Student: What surface does this nanobody cover on its target, a MipA/OmpV family protein?

The target sequence is: MTSGDKSRTIKHTLSTLAAAVVLSLGSQQVSAGEWRVGANIAGGKNPFLGEDNDAALIPMIAYKGERFYANLGNPGISYFNGSSNFAGLGYSIVQTDDYNVDLVGRVRAMGLYPEDNDELEGLDDRDPGFDLGVTARWQTGFGELNAQLLADVSDTSDGQEVILSYAYPLKHGQWTLRPELGVSWQSSDLADYYFGVDTDEATARRAVYEVGSTVTPYAGIEFEYAFDQKIDLIGGVGVGRFGDEISDSPIVDEANLAGGYLGLSYKF

The starting binder is: QLQLVESGGGLVQAGGSLRLSCTASGSAVIMGWFRQGPGKEREFVAVIDIPTGFRHYVDSVKGRFTISRDNAKNTLYLQMNSLKSEDTAVYYCAATTLASPSFFYWGKGTRVTVSS

In silico complex, binder last:
């Protein structure tokens, strides 16, 4: 199994498991919520040395009830800041007209499987993780403010992430555009797990490297076009840039993040 | 820049059929058909997600119209059966690409007139 084949297999396996969880939870509580299904083409730059940039077809399924929601395959803006949100759950503990606070859990679907990558010979795998956290969202007269606090609970990185963002939804006719600016702060444990080089991974051409905490600014735009009451075009594009703490790593050769997604979403 | 060229419009009696074609100059991810009737706003008719083959139709044409694609010819079709006078419109092909995902490319349109 090649590094690329292993990575694709793991992503498909996680996608299947997440979909099964969403369908199971939805079948128990489907009576009052909205379901969405779809698929999107997603792709972007890969930061790791010797790894190709890929596009992938990603199935999407989501449930949104009054307080509980779950999703698989909706990459969102966080895809472009060096974090991936492949699958997640949420429960709103505070809901007002202007302010929401949610408990969240999500799969961090970042991984590196260097097995067939000659540039990364001797490097151990970097596995996906699972985060728990809290998000807060404020609707203001000048846009939407968002804060997310996340911590690994899967014994993978034992790291933390804080995301602060600002978005300004624009509606005109059947279009909804959502430009967003944000920053992601990653703890040293999180950044080092993915981008560091341990003593036993060092070679003559790859020195030991410890990654400190780091900030990744990003910007993007998401959009929807409502064809009718049931089907939307969905998509987004974004850019970001890893801090020097990541970009100086011997296993990173692309610090500029860029990517996007495009697909259809059916509501029922 | 993606260019879209429609053909196949014309005059047809109610109950008849027409097949519209749209040839694209490059790759698209989402393609579809819209129409604009006399004195009306442009409205959605049908859309296809090219990678998966998933199709969706507005309710008023469901069961009568079929969207399809010939990948070898890079051509989108709309088979319109059991045509009604309210189907009279200029039909536009539309597409989006990964390079310009927030933007529809549009054809110039092809006129369909359904006479009673």
């Amino acid at each position: 199994m090649t590094s690329g084949d292993k990575s694709r297999t793991i992503k498909h396996t996680l996608s299947t498991l997440a979909a099964a969880v969403v369908l199971s939870l939805g079948s128990q509580q489907v009576s009052a919520g909205e379901w969405r299904v779809g698929a999107n083409i997603a792709g972007g730059k890969n930061p790791f040395l010797g790894e190709d940039n890929d596009a992938a077809l990603i199935p999407m399924i989501a449930y949104k009830g009054e307080r509980f929601y779950a999703n698989l395959g909706n990459p969102g803006i966080s895809y472009f800041n060096g974090s991936s949100n492949f699958a997640g759950l949420g429960y709103s503990i505070v809901q007002t007209d202007d302010y929401n606070v949610d408990l969240v859990g999500r799969v961090r679907a970042m991984g590196l499987y260097p097995e067939d990558n000659d540039e990364l010979e001797g490097l151990d795998d970097r596995d996906p993780g699972f985060d728990l956290g809290v998000t807060a969202r404020w609707q203001t007269g000048f846009g939407e403010l968002n804060a997310q606090l996340l911590a690994d609970v899967s014994d993978t990185s034992d790291g933390q992430e804080v995301i602060l963002s600002y978005a300004y939804p624009l509606k005109h006719g059947q279009w909804t555009l959502r430009p967003e600016l944000g920053v992601s702060w990653q703890s040293s444990d999180l950044a080092d797990y993915y981008f560091g080089v341990d003593t036993d991974e060092a070679t003559a051409r790859r020195a030991v490297y410890e990654v400190g905490s780091t900030v990744t600014p990003y910007a993007g735009i998401e959009f929807e076009y409502a064809f009718d009451q049931k089907i939307d075009l969905i998509g987004g594009v974004g850019v970001g840039r890893f801090g020097d703490e990541i970009s100086d790593s011997p296993i990173v050769d692309e610090a500029n993040l860029a990517g996007g997604y495009l697909g259809l979403s059916y509501k029922f | 820049q993606l260019q879209l060229v429609e053909s196949g419009g014309g005059l047809v009696q109610a109950g008849g059929s027409l097949r519209l074609s749209c040839t694209a100059s490059g790759s698209a991810v989402i393609m579809g058909w819209f129409r604009q009737g006399p004195g009306k706003e442009r409205e959605f008719v049908a859309v296809i997600d090219i990678p998966t083959g998933f199709r969706h139709y507005v309710d008023s044409v469901k069961g009568r119209f079929t969207i399809s694609r010939d990948n070898a010819k890079n051509t989108l079709y709309l088979q319109m059966n059991s045509l009604k006078s309210e189907d009279t419109a200029v039909y536009y092909c539309a597409a989006t690409t990964l390079a310009s995902p927030s933007f529809f490319y549009w054809g110039k349109g092809t006129r369909v007139t359904v006479s009673s």

Tutor: It covers a largely hydrophobic face made of several strands and an adjoining loop. Every structure and binding outcome here is computed, and none is measured. Numbering runs sequentially along each chain and follows no antibody scheme.

Student: Say whether mutating the binder's Leu98 to Val raises binding.

Tutor: It doesn't; predicted binding falls sharply. Leu98 rests against target Ile41, and with valine the binder has no reliable placement. The shorter side chain may not reach the target.

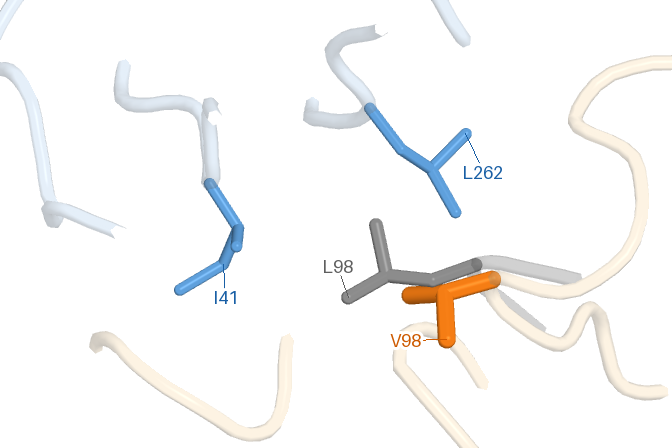
Leu98 to Val is overlaid on the earlier pose near target Ile41 and Leu262, with the old side chain gray, the new one orange and target residues blue. Throughout, dashed lines are the polar contacts of just the one model drawn; the description keeps to bonds found in a majority of the models.

Student: Is Thr97 to Met bad news for binding?

Tutor: Yes, predicted binding suffers badly. Thr97 only grazes target Leu262, and methionine leaves the complex uncertain. There may be too little room for a long side chain.

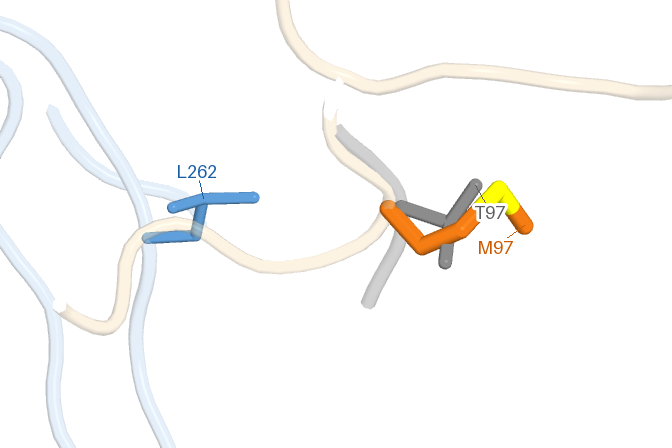
Thr97 to Met is overlaid on the earlier pose beside target Leu262.

Student: Tell me what Arg55 to Thr does to affinity.

Tutor: It raises predicted affinity, so this becomes the working design. Neither residue keeps a steady hold on the target, so the contacts don't explain the gain.

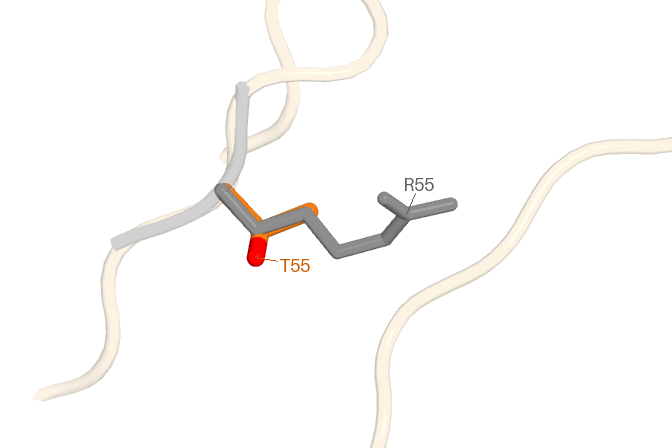
Arg55 to Thr is shown with no target residue close enough to draw.

Student: Is binding diminished when Phe104 goes to Gly?

Tutor: Yes, greatly, in the prediction. Phe104 nestles against target Trp175, Tyr225, Phe227 and Leu233, while glycine yields no convincing complex. Losing the ring probably leaves this aromatic patch uncovered.

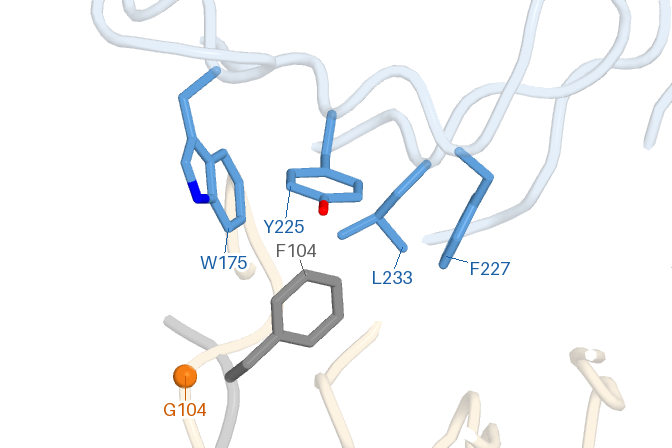
Phe104 to Gly is overlaid on the earlier pose among target Trp175, Tyr225, Phe227 and Leu233.

Student: Would you expect Thr52 to Asp to destabilise the complex?

Tutor: Yes, severe destabilisation is expected. Thr52 touches target Leu57, and with aspartate no dependable arrangement emerges. A negative charge is probably costly beside that nonpolar side chain.

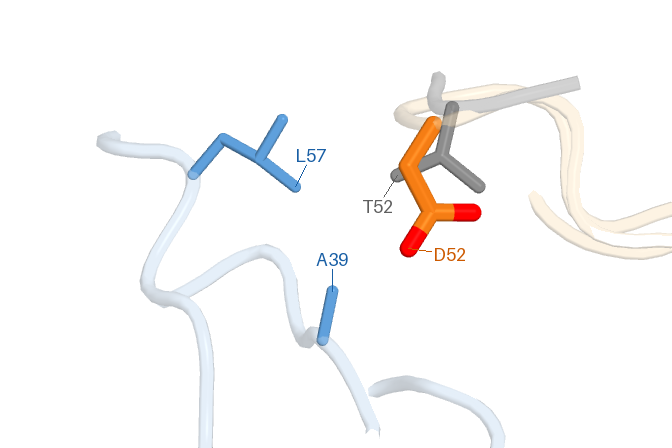
Thr52 to Asp is overlaid on the earlier pose near target Ala39 and Leu57.

Student: Does Phe54 to Tyr raise binding?

Tutor: It doesn't; modelled binding drops steeply. Phe54 leans on target Ile231, but the tyrosine design has no clear placement. The added hydroxyl may crowd the site or lack a hydrogen-bond partner.

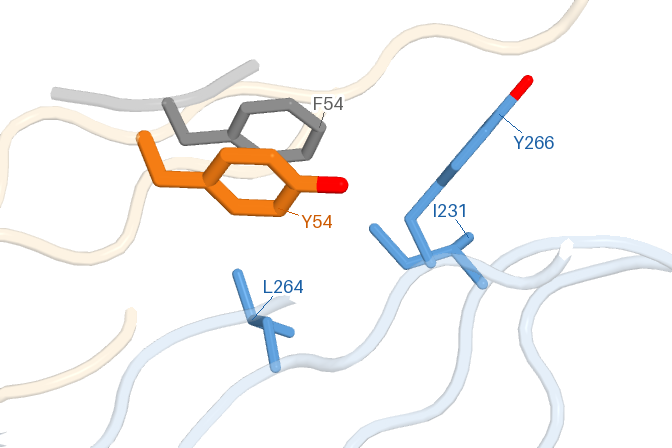
Phe54 to Tyr is shown with target Ile231, Leu264 and Tyr266.

Student: Is Ile30 to Gln bad news?

Tutor: Yes, predicted binding suffers heavily. Ile30 lies against target Leu233, Gly263 and Leu264, and glutamine leaves the binder's position unresolved. Its amide would likely give up water for little return on that oily surface.

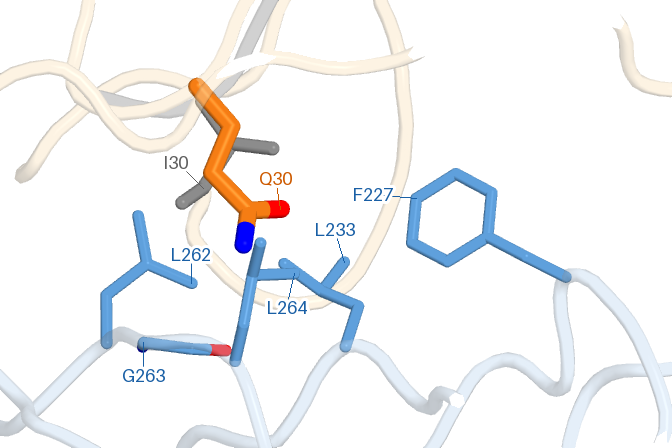
Ile30 to Gln is overlaid on the earlier pose near target Leu233, Gly263 and Leu264.

Student: What does Ser102 to Met do to affinity?

Tutor: It lowers computed affinity a great deal. Ser102 sits against target Phe223, and methionine gives no credible complex. Although it is hydrophobic, it may simply be too large here.

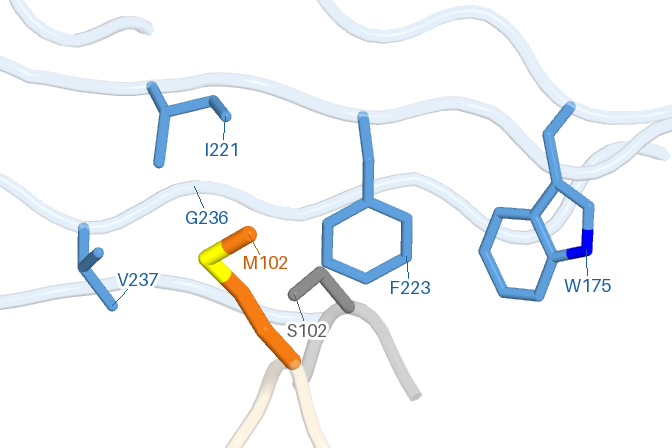
Ser102 to Met is shown with target Trp175, Ile221, Phe223, Gly236 and Val237.

Student: Is binding diminished in the Ile30 to Asn design?

Tutor: Yes, predicted binding is much diminished. Isoleucine's fit against target Leu233, Gly263 and Leu264 again gives way to an uncertain placement. Both amides fare poorly despite their different lengths, which suggests polarity is the problem.

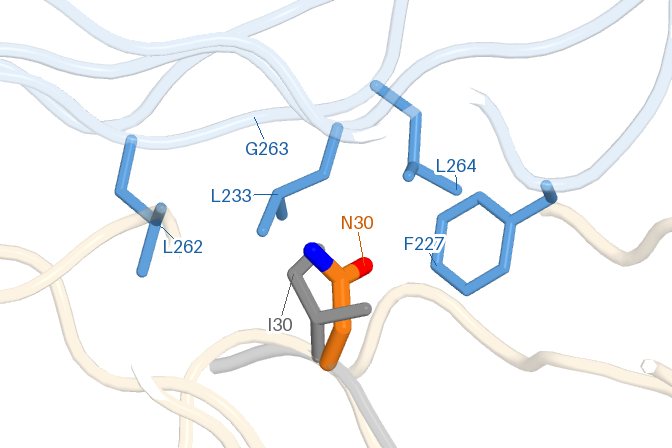
Ile30 to Asn is overlaid on the earlier pose near target Leu233, Gly263 and Leu264.

Student: Would you expect Val47 to Trp to destabilise the complex?

Tutor: Yes, the modelled complex is far less stable. Val47 tucks against target Phe227 and Leu264, whereas with tryptophan the binder finds no definite seat. The bulky rings probably hold the surfaces apart.

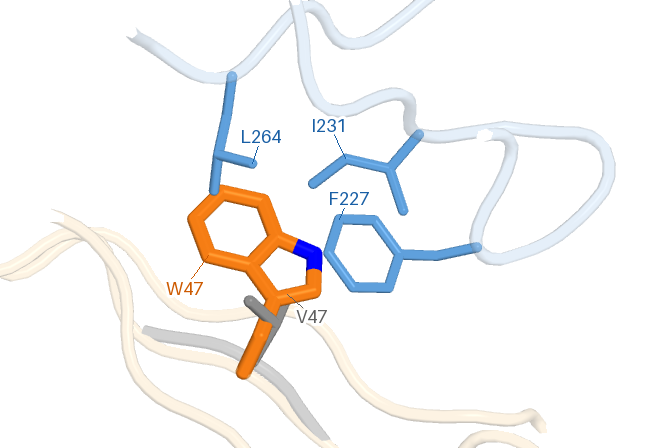
Val47 to Trp is overlaid on the earlier pose near target Phe227, Ile231 and Leu264.

Student: Say whether Phe104 to Leu raises binding.

Tutor: It doesn't; predicted binding is far lower. The binder shifts, and leucine keeps none of the ring's steady contacts with target Trp175, Tyr225, Phe227 and Leu233. Together with the glycine result, this suggests the patch needs a broad aromatic surface.

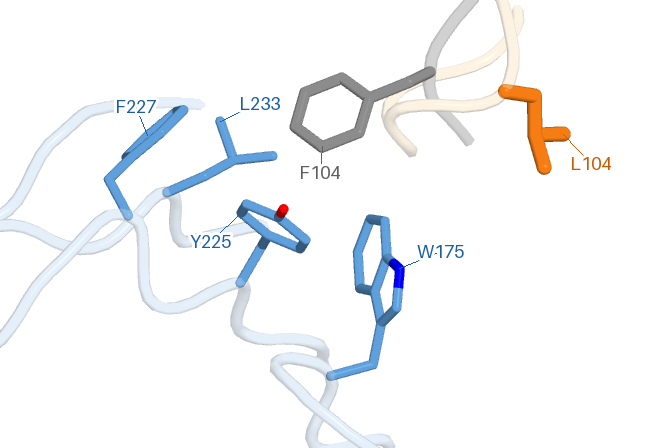
Phe104 to Leu is shown with target Trp175, Tyr225, Phe227 and Leu233.

Student: Is Asp49 to Phe bad news for binding?

Tutor: No, good news: predicted binding rises, and Phe49 joins Thr55 in the working design. Aspartate meets only target Leu264, while phenylalanine also reaches Ala39, Asn40, Leu57 and Gly263. The ring likely helps by covering more of the strands and removing a charge from mostly nonpolar surroundings.

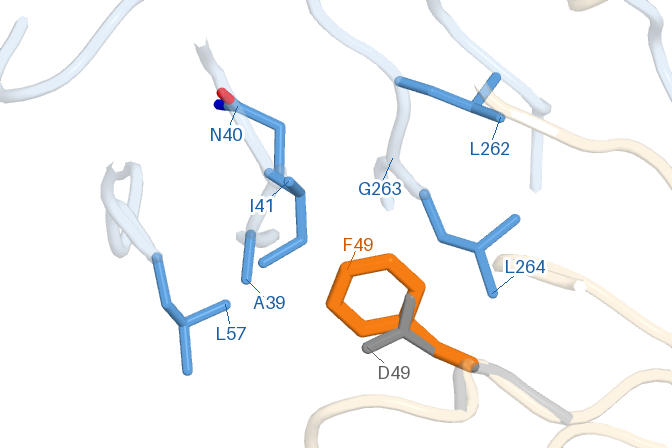
Asp49 to Phe is shown with target Ala39, Asn40, Leu57, Gly263 and Leu264.

Student: Tell me what Ser102 to Gly does to affinity.

Tutor: It raises modelled affinity, and the working design takes on Gly102. Serine presses on target Phe223, whereas glycine only brushes it and Trp175. Elsewhere, binder Leu98 gains a contact with target Tyr261. Dropping the side chain may let the loop settle better, which fits methionine's poor showing.

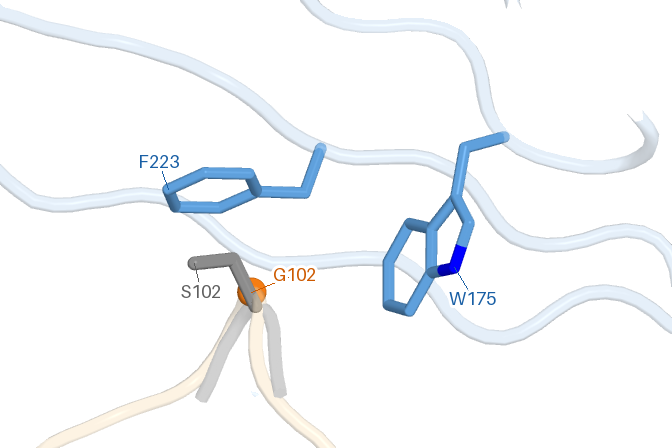
Ser102 to Gly is shown with target Trp175 and Phe223.

Student: Is binding diminished by Phe49 to Asn?

Tutor: Yes, computed binding is greatly diminished. The ring spans target Ala39, Asn40, Leu57, Gly263 and Leu264, and asparagine leaves no trustworthy arrangement. Like aspartate, it is probably too small and polar to replace that packing.

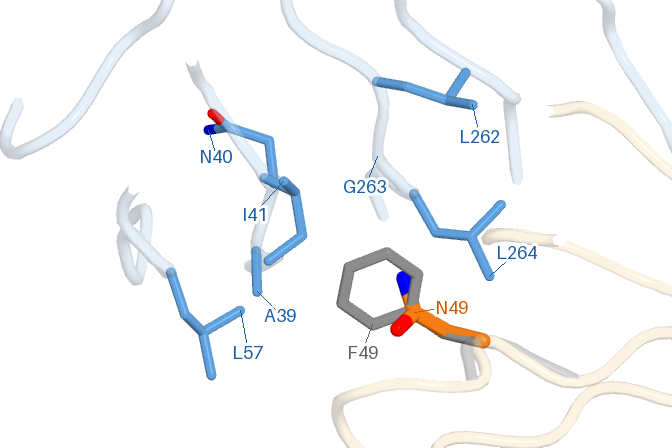
Phe49 to Asn is overlaid on the earlier pose near target Ala39, Asn40, Leu57, Gly263 and Leu264.

Student: Would you expect Thr52 to Ala to destabilise the complex?

Tutor: No, predicted stability stays about the same, and the working design keeps Thr52. Alanine loses the steady contact with target Leu57, so that contact seems to matter little. Aspartate's penalty therefore more likely comes from its charge.

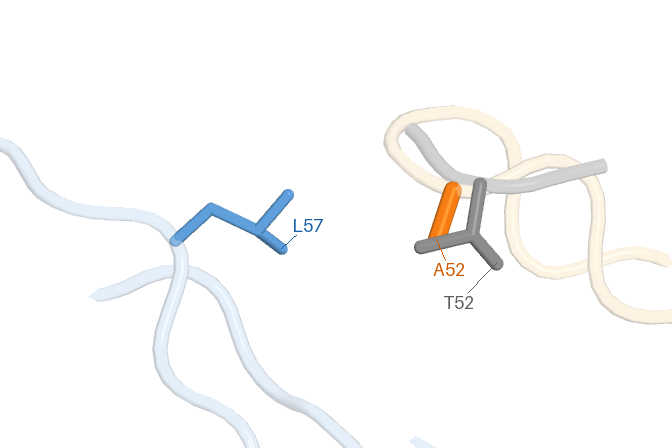
Thr52 to Ala is shown beside target Leu57.

Student: Which design comes out best overall?

Tutor: The one combining Arg55 to Thr, Asp49 to Phe and Ser102 to Gly. It is predicted to bind far better than the start, with a confidently modelled interface.

Its sequence is: QLQLVESGGGLVQAGGSLRLSCTASGSAVIMGWFRQGPGKEREFVAVIFIPTGFTHYVDSVKGRFTISRDNAKNTLYLQMNSLKSEDTAVYYCAATTLASPGFFYWGKGTRVTVSS

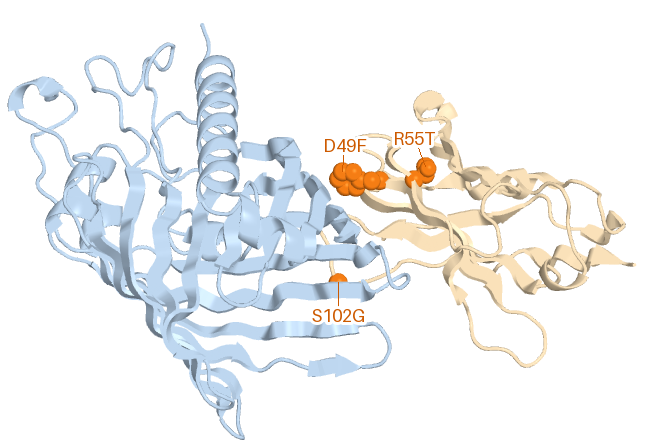
The whole final complex shows the target in pale blue and the binder in pale orange, with the mutated positions 49, 55 and 102 as orange spheres.

Student: So what does this target want from a binder?

Tutor: The predictions favor closely fitted hydrophobic side chains across the strands. Binder Phe104 covers the aromatic patch around target Tyr225 and Phe227, while binder Ile30, Val47, Phe49 and Phe54 surround target Leu264. Binder Leu98 meets target Tyr261. Binder His56 adds a hydrogen bond to target Asp228, though no mutation tests its worth.

Elsewhere on the binder, they favor glycine at 102, accept threonine or alanine at 52, and prefer threonine to arginine at 55 for no evident reason. They disfavor polar side chains at 30 and 49, aspartate at 52 and an added hydroxyl at 54. Size matters too, so the predictions argue against trimming Leu98 or Phe104 and against adding bulk at 47, 97 or 102, even when that bulk is hydrophobic.